The target was the UPF0146 protein HA275_00930 from a Halobacteriales archaeon: MHSDSTTSLLSILRPFKRLVEVGIGSRFDVAHSLSENRIIVATDIHQCNPPDGVQFVLDDICDPLLDLYSKADIIYALNLPPELHQPTLNVALQVKSKFLFTTLGNDFPEIPVRIETTPGETIYWALE

The starting binder was an antibody Fv: VH: EVQLVESGGVVVQPGGSLRLSCAASGFTFGFHFMSWVRQAPGKGLEWVSLIFTSRPETYYADSVKGRFTISRDNSKNSLYLQMSSLRAEDTALYYCASDPFFIKPNDDNNKDVWGKGTTVTVSS VL: DIQMTQSPSSLSASVGDRVTITCQASQVISLLLNWYQQKPGKAPKLLIYDADDLFTGVPSRFSGSGSGTDFTFTISSLQPEDIATYYCQQNFDLKYTFGPGTKVDIK

Here is the predicted structure of the unmutated complex.
């Protein structure tokens, strides 16, 4: 059983085949649920151990190895810190990927976005 | 013409060391992660090592970890494998190969390139 | 380490036959499974990428399917030039394990 947040995110992300999650941290449920039928690459500046089916690679989005993102249909980030909004947008633009993210608490987008409100999340679409 | 050419394979004694080289031409070497893959006589393919494009990320098969070191010099379009503490089971044809898996499938820069290999024989 | 198995280890078929090879991973690897062809005395050649994507220049009689742990490679109509050993390979953990190979011959 998924939370409203997870259900909302899965509904939005399921249409994509190749996804990259930036800053996966310790929340694995979205990437794990997507991974059986999709290619999910997860990145973080710190070593993480997501479940089987999620390919993890250590990477700093502020000094990225662009090859890790080049196949993405969509880049997404959950609870993305404000200082990473622009760096992640820059990567998504360079690799011509879609990009959406969510924020933590009262953080607001530092880049232009379209807002999509769902029962479990406020989704910020930076590149469609 | 697109090409990878391996060199440095020789007969060497157990416990010895050897450095393999691989020269790339005809494609943009710096866009590709690179691998070494080996094949013992009459046996299947065994992946040996992977190196990223510009960062020093390296990965090794458990059978060679701690004994082999992969490196590259993008300015010379060259890939290397430093082998030490060689064992009889390291005897194989060693291929240099481009990694096509981090570039979009239909991108013109995505090349599946293998050399003809260089033979390493570990024998007393 | 992720271990790969293949079935069958060898097969013989007639020109025009449909050939199916299976590959199984010891853990979930999503779609990160590739198929290579190696003809005698030659370097391997990539055929299928990410389970079901045909690599550039590969004939359409070659196809792949599957996800998770169970994968299938198919030659829809075997040709004389398809005599080779076929290997699956995972690239999920950046330690690109090959399967043991399947030798395909013509009857």
């Amino acid at each position: 059983m998924h939370s409203d947040s997870t259900t909302s995110l899965l509904s939005i992300l399921r249409p994509f085949k190749r996804l990259v999650e930036v800053g996966i941290g310790s929340r694995f449920d979205v990437a794990h649920s997507l991974s059986e039928n999709r290619i999910i690459v997860a990145t973080d500046i710190h070593q993480c151990n997501p479940p089987d089916g999620v390919q993890f690679v250590l990477d700093d989005i502020c000094d990225p190895l662009l090859d890790l993102y080049s196949k993405a249909d969509i880049i997404y980030a959950l609870n993305l810190p404000p200082e990473l909004h622009q760096p992640t947008l820059n990567v998504a633009l360079q690799v011509k990927s879609k990009f959406l993210f969510t924020t933590l608490g009262n953080d607001f987008p530092e880049i232009p976005v379209r807002i999509e409100t769902t029962p479990g999340e406020t989704i910020y679409w930076a590149l469609e | 013409e697109v090409q990878l050419v391996e060199s440095g394979g020789v007969v060497v004694q157990p416990g010895g060391s050897l450095r393999l080289s691989c020269a790339a031409s005809g494609f943009t070497f710096g866009f590709h992660f690179m691998s070494w893959v080996r094949q013992a006589p009459g046996k299947g393919l065994e992946w040996v090592s992977l190196i990223f494009t510009s960062r020093p990320e390296t990965y090794y098969a458990d059978s060679v970890k701690g004994r082999f070191t992969i490196s590259r010099d993008n300015s010379k379009n060259s890939l290397y494998l430093q082998m030490s503490s060689l064992r009889a089971e390291d005897t194989a044809l060693y291929y240099c190969a481009s990694d096509p898996f981090f570039i979009k499938p239909n991108d013109d820069n995505n090349k599946d390139v293998w050399g003809k290999g260089t033979t390493v024989t570990v024998s007393s | 380490d992720i271990q790969m198995t293949q079935s069958p280890s060898s097969l013989s078929a007639s020109v025009g036959d449909r050939v199916t090879i299976t590959c199984q991973a010891s853990q979930v690897i999503s779609l990160l499974l590739n198929w290579y062809q190696q003809k005698p005395g030659k370097a391997p050649k990539l055929l299928i990428y990410d389970a079901d994507d045909l690599f550039t220049g590969v004939p359409s009689r070659f196809s792949g399917s599957g996800s998770g742990t169970d994968f299938t490679f198919t030659i829809s109509s075997l040709q004389p030039e398809d005599i080779a050993t076929y290997y699956c390979q995972q690239n999920f953990d950046l330690k690109y394990t090959f399967g043991p190979g399947t030798k395909v011959d013509i009857k």

Binder residues are labelled heavy or light and numbered sequentially along each chain; all others belong to the target. The heavy chain lay over Leu65, Asp67, Leu68 and Ser70. The light chain covered a strand surface at Ile39 and Gln55, and set acidic side chains against Lys17, Arg18 and Lys71. All structures and outcomes here were computed, not measured, with each change judged from its predicted interface. Each trial was compared with the template, the best design so far.

## Trial 1

Heavy Phe31→Arg / light Gln27→Asn / light Leu31→Glu had a negative predicted effect. The variant had no reliable pose. Heavy Phe31 and light Gln27 had only grazed the target, whereas light Leu31 had packed against Lys17, Asn37, Arg38 and Ile39. Putting a charge there is the likeliest cause, although it was not isolated.

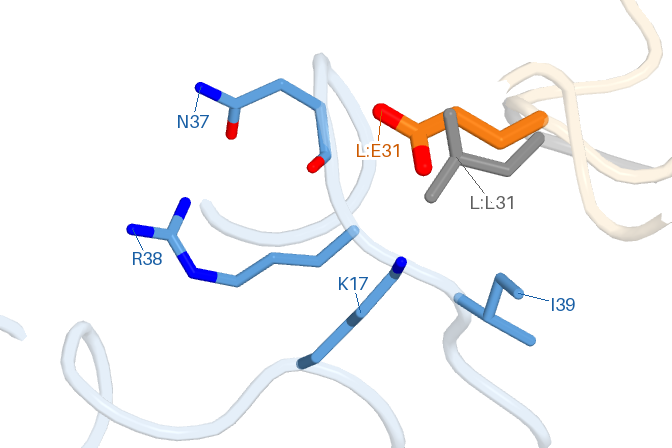
Light Leu31→Glu beside Lys17, Asn37, Arg38 and Ile39, with the old side chain gray, the new one orange and the target blue. The close-ups each come from a single predicted structure, whose polar contacts are dashed; only those that persist from model to model count as bonds in the text.

## Trial 2

For heavy Phe33→Arg / heavy Phe102→Arg, the predicted effect was neutral, and the template stayed. Heavy Arg33 gave up packing on Leu65 but formed a salt bridge with Asp67. Heavy Arg102 moved from Leu68 to Asp67, keeping the backbone hydrogen bond to Ser70. Polar gains may have balanced hydrophobic losses.

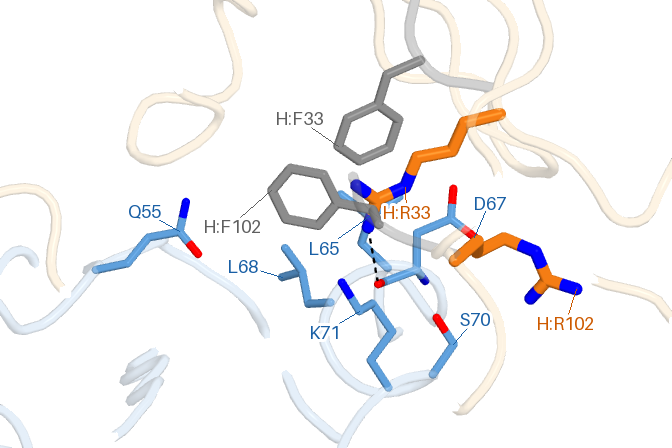
Heavy Phe33→Arg / heavy Phe102→Arg near Leu65, Asp67, Leu68 and Ser70.

## Trial 3

Light Leu31→Tyr gave a strongly negative predicted effect. No dependable pose emerged. The leucine's niche beside Arg38 and Ile39 probably could not accommodate a large, rigid ring.

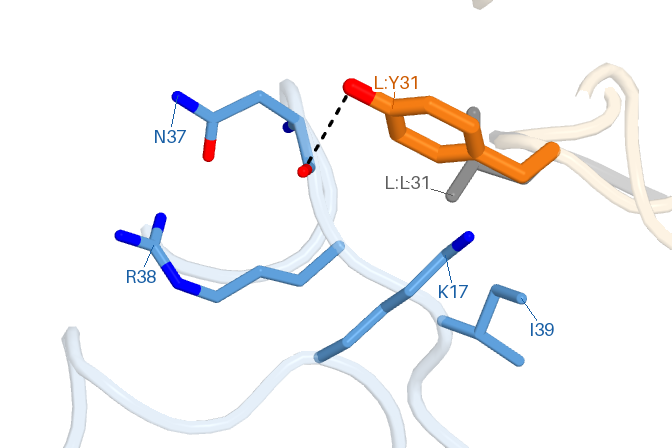
Light Leu31→Tyr beside Lys17, Asn37, Arg38 and Ile39.

## Trial 4

With heavy Glu57→Val / light Phe92→Leu, the predicted effect was positive, and this became the template. Light Leu92 kept the packing on Gly53 and Gln55 and the backbone hydrogen bond to Gln55, but let go of Val54. Neither residue at heavy 57 made steady contact, and light Val28 and light Ser67 lost contacts, so the interface does not readily explain the gain.

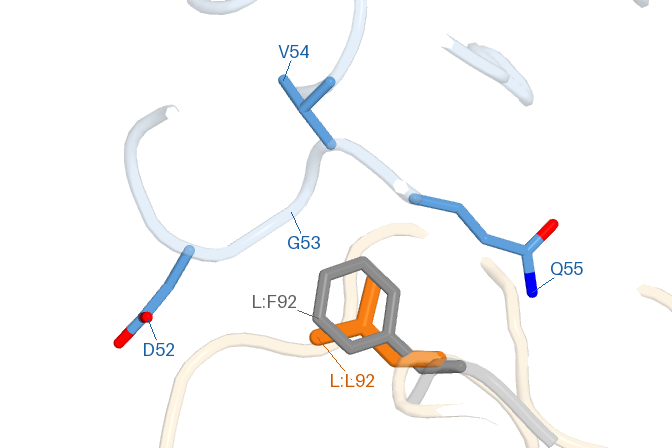
Light Phe92→Leu next to Gly53, Val54 and Gln55.

## Trial 5

The predicted effect of heavy Phe52→Tyr / light Ser30→Thr / light Leu31→Ile was strongly negative. Heavy Phe52 had rested on the target's Val57, Leu65 and Leu68, light Ser30 had hydrogen-bonded to the backbone of Ser35 and Arg38, and light Leu31 had filled its niche. The variant could not be placed reliably. A hydroxyl on the hydrophobic patch, or branching near the light-chain backbone, could have been responsible.

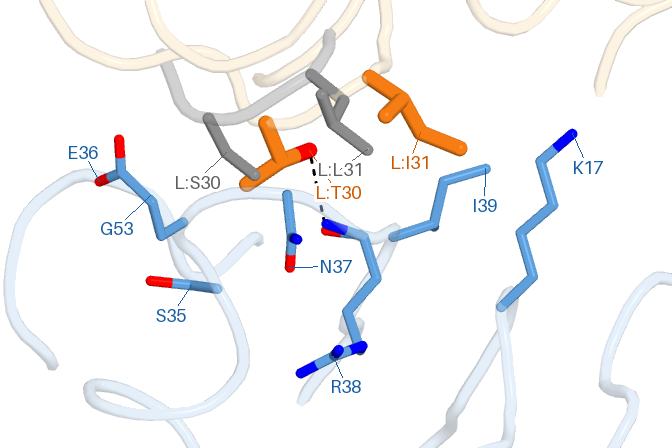
Light Ser30→Thr / light Leu31→Ile near Ser35, Asn37, Arg38 and Ile39.

## Trial 6

Heavy Pro105→Arg produced a large negative predicted effect. The proline had only brushed Arg18, yet its replacement left the pose uncertain. Arginine may have been repelled by this basic patch, or CDR-H3 may have needed proline's rigidity.

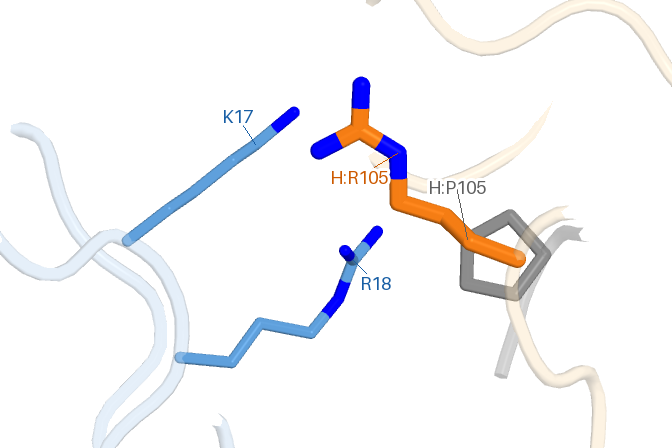
Heavy Pro105→Arg near Lys17 and Arg18.

## Trial 7

For heavy Asp112→Asn, the predicted effect was negative. Neither side chain made steady contact with the target, so the cause was presumably indirect, perhaps the shape of CDR-H3.

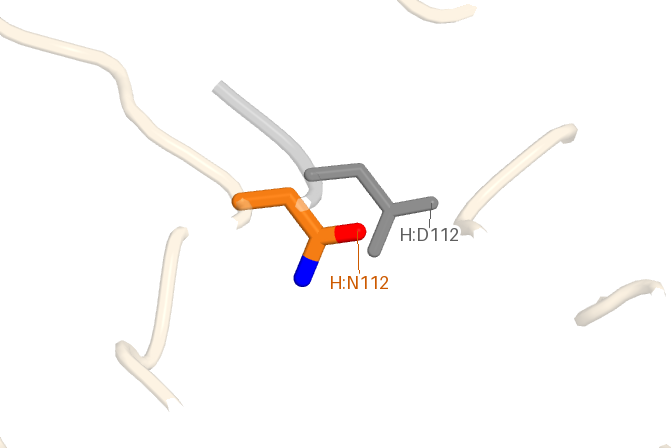
Heavy Asp112→Asn, with no target residue close enough to draw.

## Trial 8

Light Leu94→Asn was strongly negative in its predicted effect. The leucine had made only glancing contact with the target's Gln55 and Val57, but with asparagine no reliable pose remained. This edge of the interface seemed to need nonpolar cover.

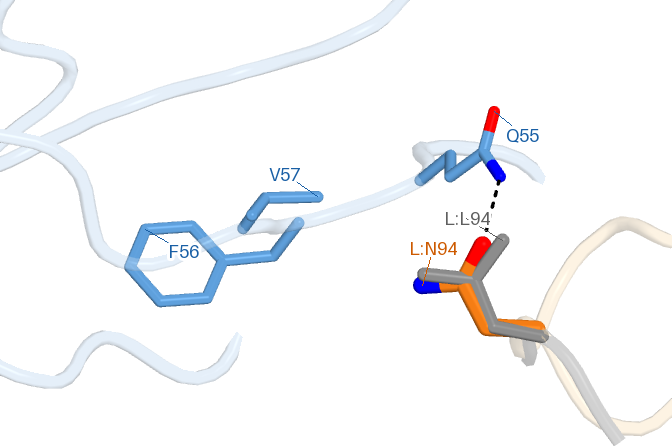
Light Leu94→Asn beside the target's Gln55, Phe56 and Val57.

## Trial 9

Light Asp50→Gly had a strongly negative predicted effect. The aspartate had formed salt bridges with Arg18 and Lys71 while packing on Ile39. Glycine can do none of this, which probably explains why the pose became uncertain.

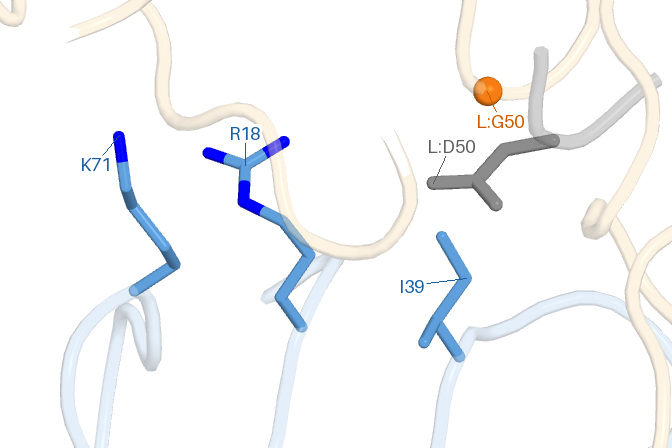
Light Asp50→Gly near Arg18, Ile39 and Lys71.

## Trial 10

The predicted effect of heavy Phe102→Val was large and negative. Valine packed on Asp67, losing the contact with Leu68 and the backbone hydrogen bond to Ser70. Since arginine had been tolerated in trial 2, the problem was probably valine's short, branched shape.

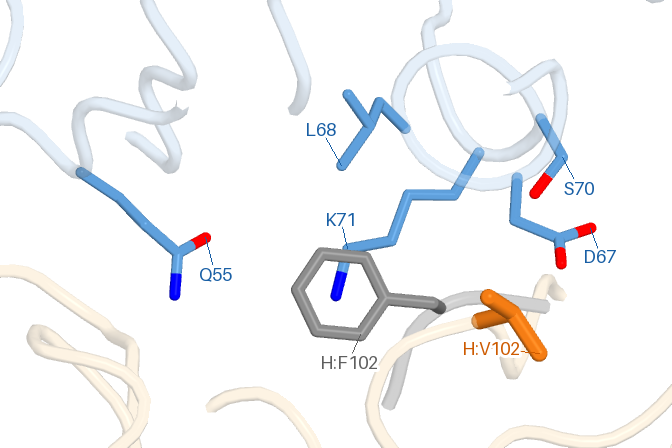
Heavy Phe102→Val near Asp67, Leu68 and Ser70.

## Trial 11

With light Leu31→Asp, the predicted effect was strongly negative. The variant found no convincing pose. Although Lys17 and Arg38 were close, a short carboxylate apparently could not replace leucine's packing against them and Ile39.

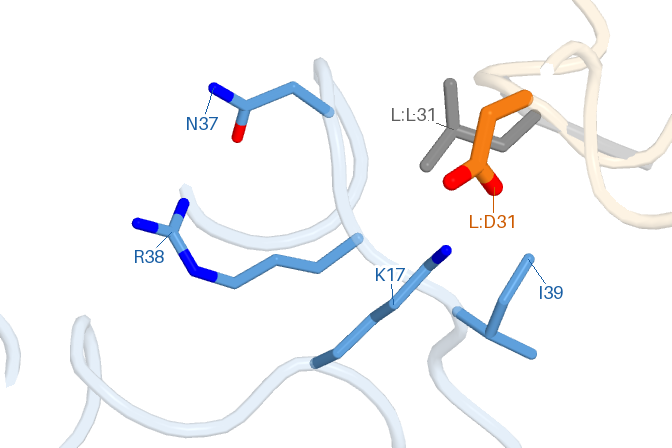
Light Leu31→Asp, laid onto the earlier design's pose beside Lys17, Asn37, Arg38 and Ile39.

## Trial 12

Heavy Phe33→Met had a positive predicted effect and was carried forward. Methionine stayed on Asp67 but left Leu65, which heavy Val57 now covered. Heavy Phe52 gained packing on Asp67, and heavy Thr53 a backbone hydrogen bond to it, while CDR-H3 lost contacts with Ser70. The more flexible side chain may have let CDR-H2 settle closer.

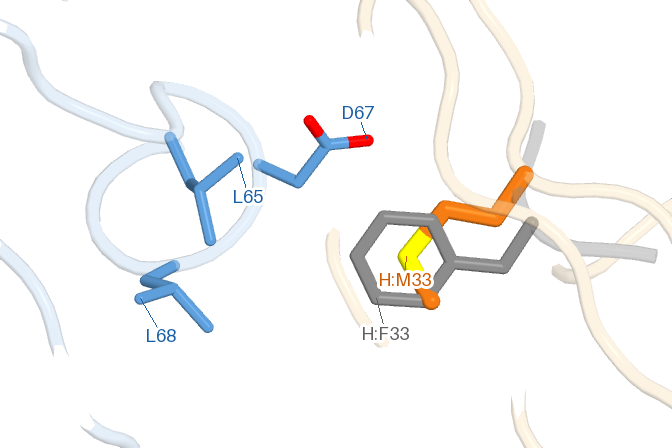
Heavy Phe33→Met near Leu65, Asp67 and Leu68.

## Trial 13

For light Leu32→Asn, the predicted effect was positive, and the change joined the template. Leucine had packed on Ile39 and Gln55, whereas asparagine only skimmed Ile39 and Gly53. Light Ser30 switched a hydrogen bond from the backbone of Arg38 to that of Gly53. CDR-L1 may have sat more comfortably, but the contacts offer no clear explanation.

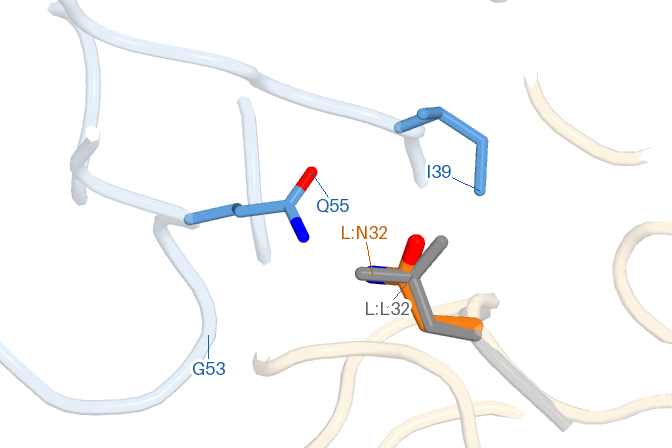
Light Leu32→Asn near Ile39, Gly53 and Gln55.

## Trial 14

Heavy Tyr59→Gly / heavy Phe102→Ile / light Ser30→Pro gave a strongly negative predicted effect. Heavy 59 lost its faint contact with the target's Val57, and heavy Ile102 left Asp67 and Leu68, merely grazing Lys71. Light Pro30 could not make serine's hydrogen bonds to Ser35 and Gly53, and its neighbours lost Asp52. The branched isoleucine echoes trial 10, but any of these changes could have contributed.

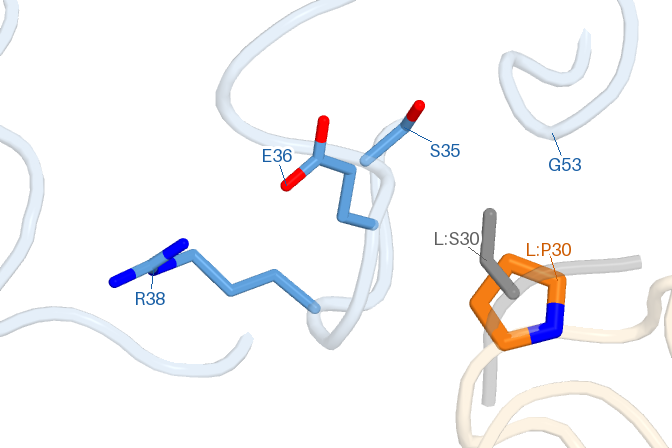
Light Ser30→Pro near Ser35, Glu36, Arg38 and Gly53.

## Trial 15

The predicted effect of heavy Phe101→Trp / light Ser30→Gly / light Leu94→Phe was positive, and all were kept. Heavy Trp101 retained the backbone hydrogen bond to Lys71, added packing on Val41 and Lys71, and hydrogen-bonded to the backbone of Asp67, as an indole can and a phenyl ring cannot. Light Phe94 packed on Gln55 and Leu68, where leucine had made little contact. Light Gly30 surrendered serine's hydrogen bonds, but light Leu31 gained a backbone-to-backbone bond with Arg38. Each is a plausible contributor, and none was tested alone.

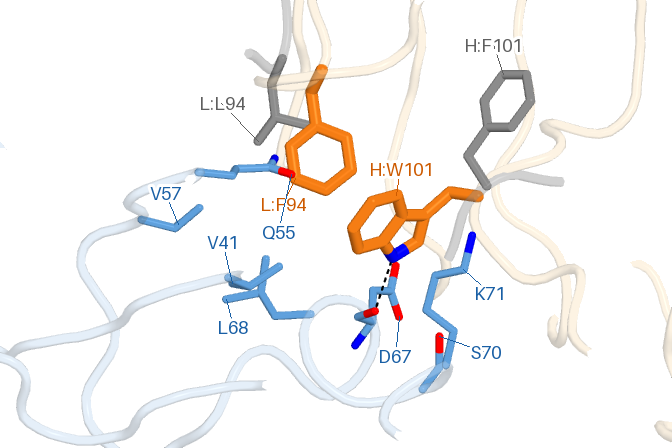
Heavy Phe101→Trp / light Leu94→Phe near Val41, Gln55, Asp67, Leu68 and Lys71.

## Trial 16

Heavy Phe102→Tyr was neutral in its predicted effect and was not adopted. The ring still packed on Asp67 and Ser70. Tyrosine added a hydrogen bond to Asp67, perhaps offset by the loss of heavy Trp101's backbone bond to Lys71.

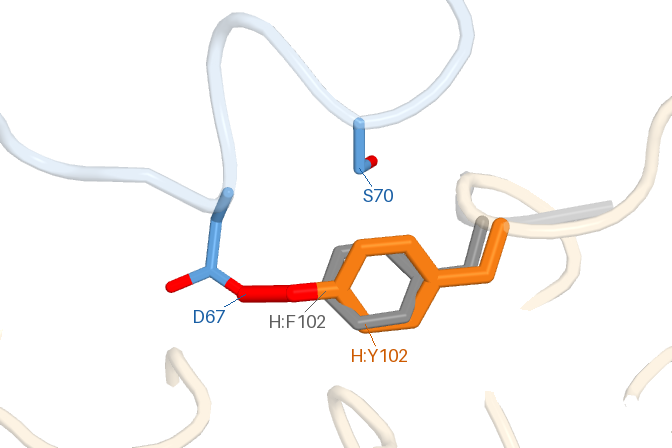
Heavy Phe102→Tyr beside Asp67 and Ser70.

## Trial 17

Heavy Thr53→Asp / light Gly30→Asn / light Leu31→Pro had a negative predicted effect. Heavy Asp53 kept the backbone bond to Asp67 but replaced threonine's side-chain bond and packing with a like charge. Light Pro31 still packed in the niche but, lacking an amide hydrogen, lost the backbone bond to Arg38. These losses probably outweighed new hydrogen bonds from light Asn30 to Asn37 and heavy Ser54 to Asp67.

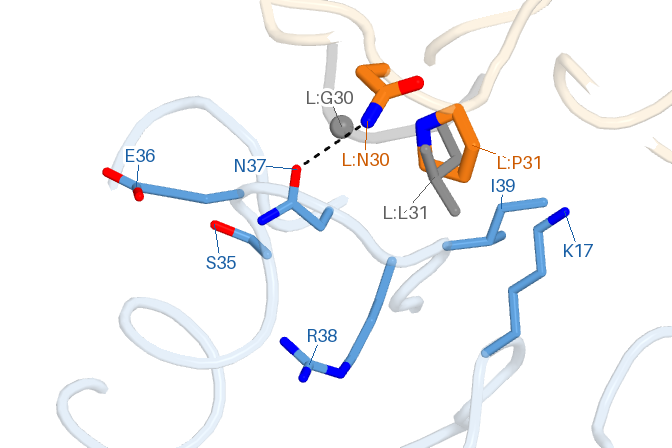
Light Gly30→Asn / light Leu31→Pro near Lys17, Asn37, Arg38 and Ile39.

## The resulting design

The best design came from trial 15: VH: EVQLVESGGVVVQPGGSLRLSCAASGFTFGFHMMSWVRQAPGKGLEWVSLIFTSRPVTYYADSVKGRFTISRDNSKNSLYLQMSSLRAEDTALYYCASDPWFIKPNDDNNKDVWGKGTTVTVSS VL: DIQMTQSPSSLSASVGDRVTITCQASQVIGLNLNWYQQKPGKAPKLLIYDADDLFTGVPSRFSGSGSGTDFTFTISSLQPEDIATYYCQQNLDFKYTFGPGTKVDIK

It carried heavy Phe33→Met / Glu57→Val / Phe101→Trp and light Ser30→Gly / Leu32→Asn / Phe92→Leu / Leu94→Phe. It was predicted to be far better than the start, with a confidently modelled interface.

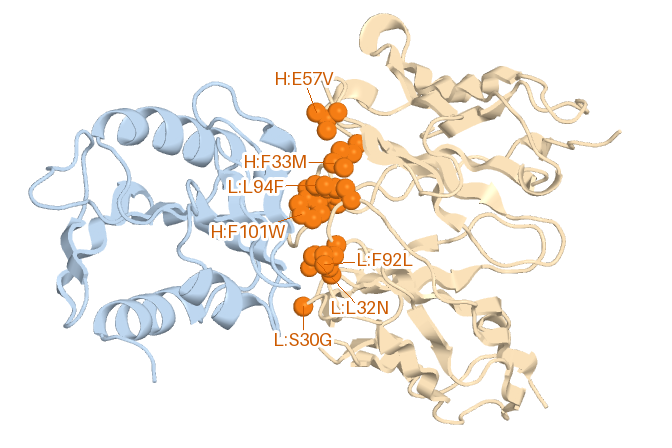
The final complex, with the target pale blue, the binder pale orange and the changed side chains as orange spheres.

## What the target wants

The predictions favored leucine at light 31, packed against Lys17, Asn37, Arg38 and Ile39, and aspartate at light 50, bridging Arg18 and Lys71. Light Asp52 and Asp53 completed the pairing with the basic patch, though they were never varied.

Around Leu65, Asp67 and Leu68, the favored design offered methionine at heavy 33, phenylalanine at heavy 52 and a neutral hydrogen-bonding threonine at heavy 53. Heavy 102 appeared to need a long or aromatic side chain. Tryptophan at heavy 101, reaching Val41 and Lys71, and hydrophobic residues at light 92 and 94, flanking Gln55, were also favored, though they arrived in combined changes. At light 32, asparagine was preferred to leucine.

The predictions argued against a ring or an acid at light 31, removing the acid at light 50, short branched residues at heavy 102 and a small polar residue at light 94. They also favored keeping heavy Pro105 and heavy Asp112, despite their limited or absent contact with the target.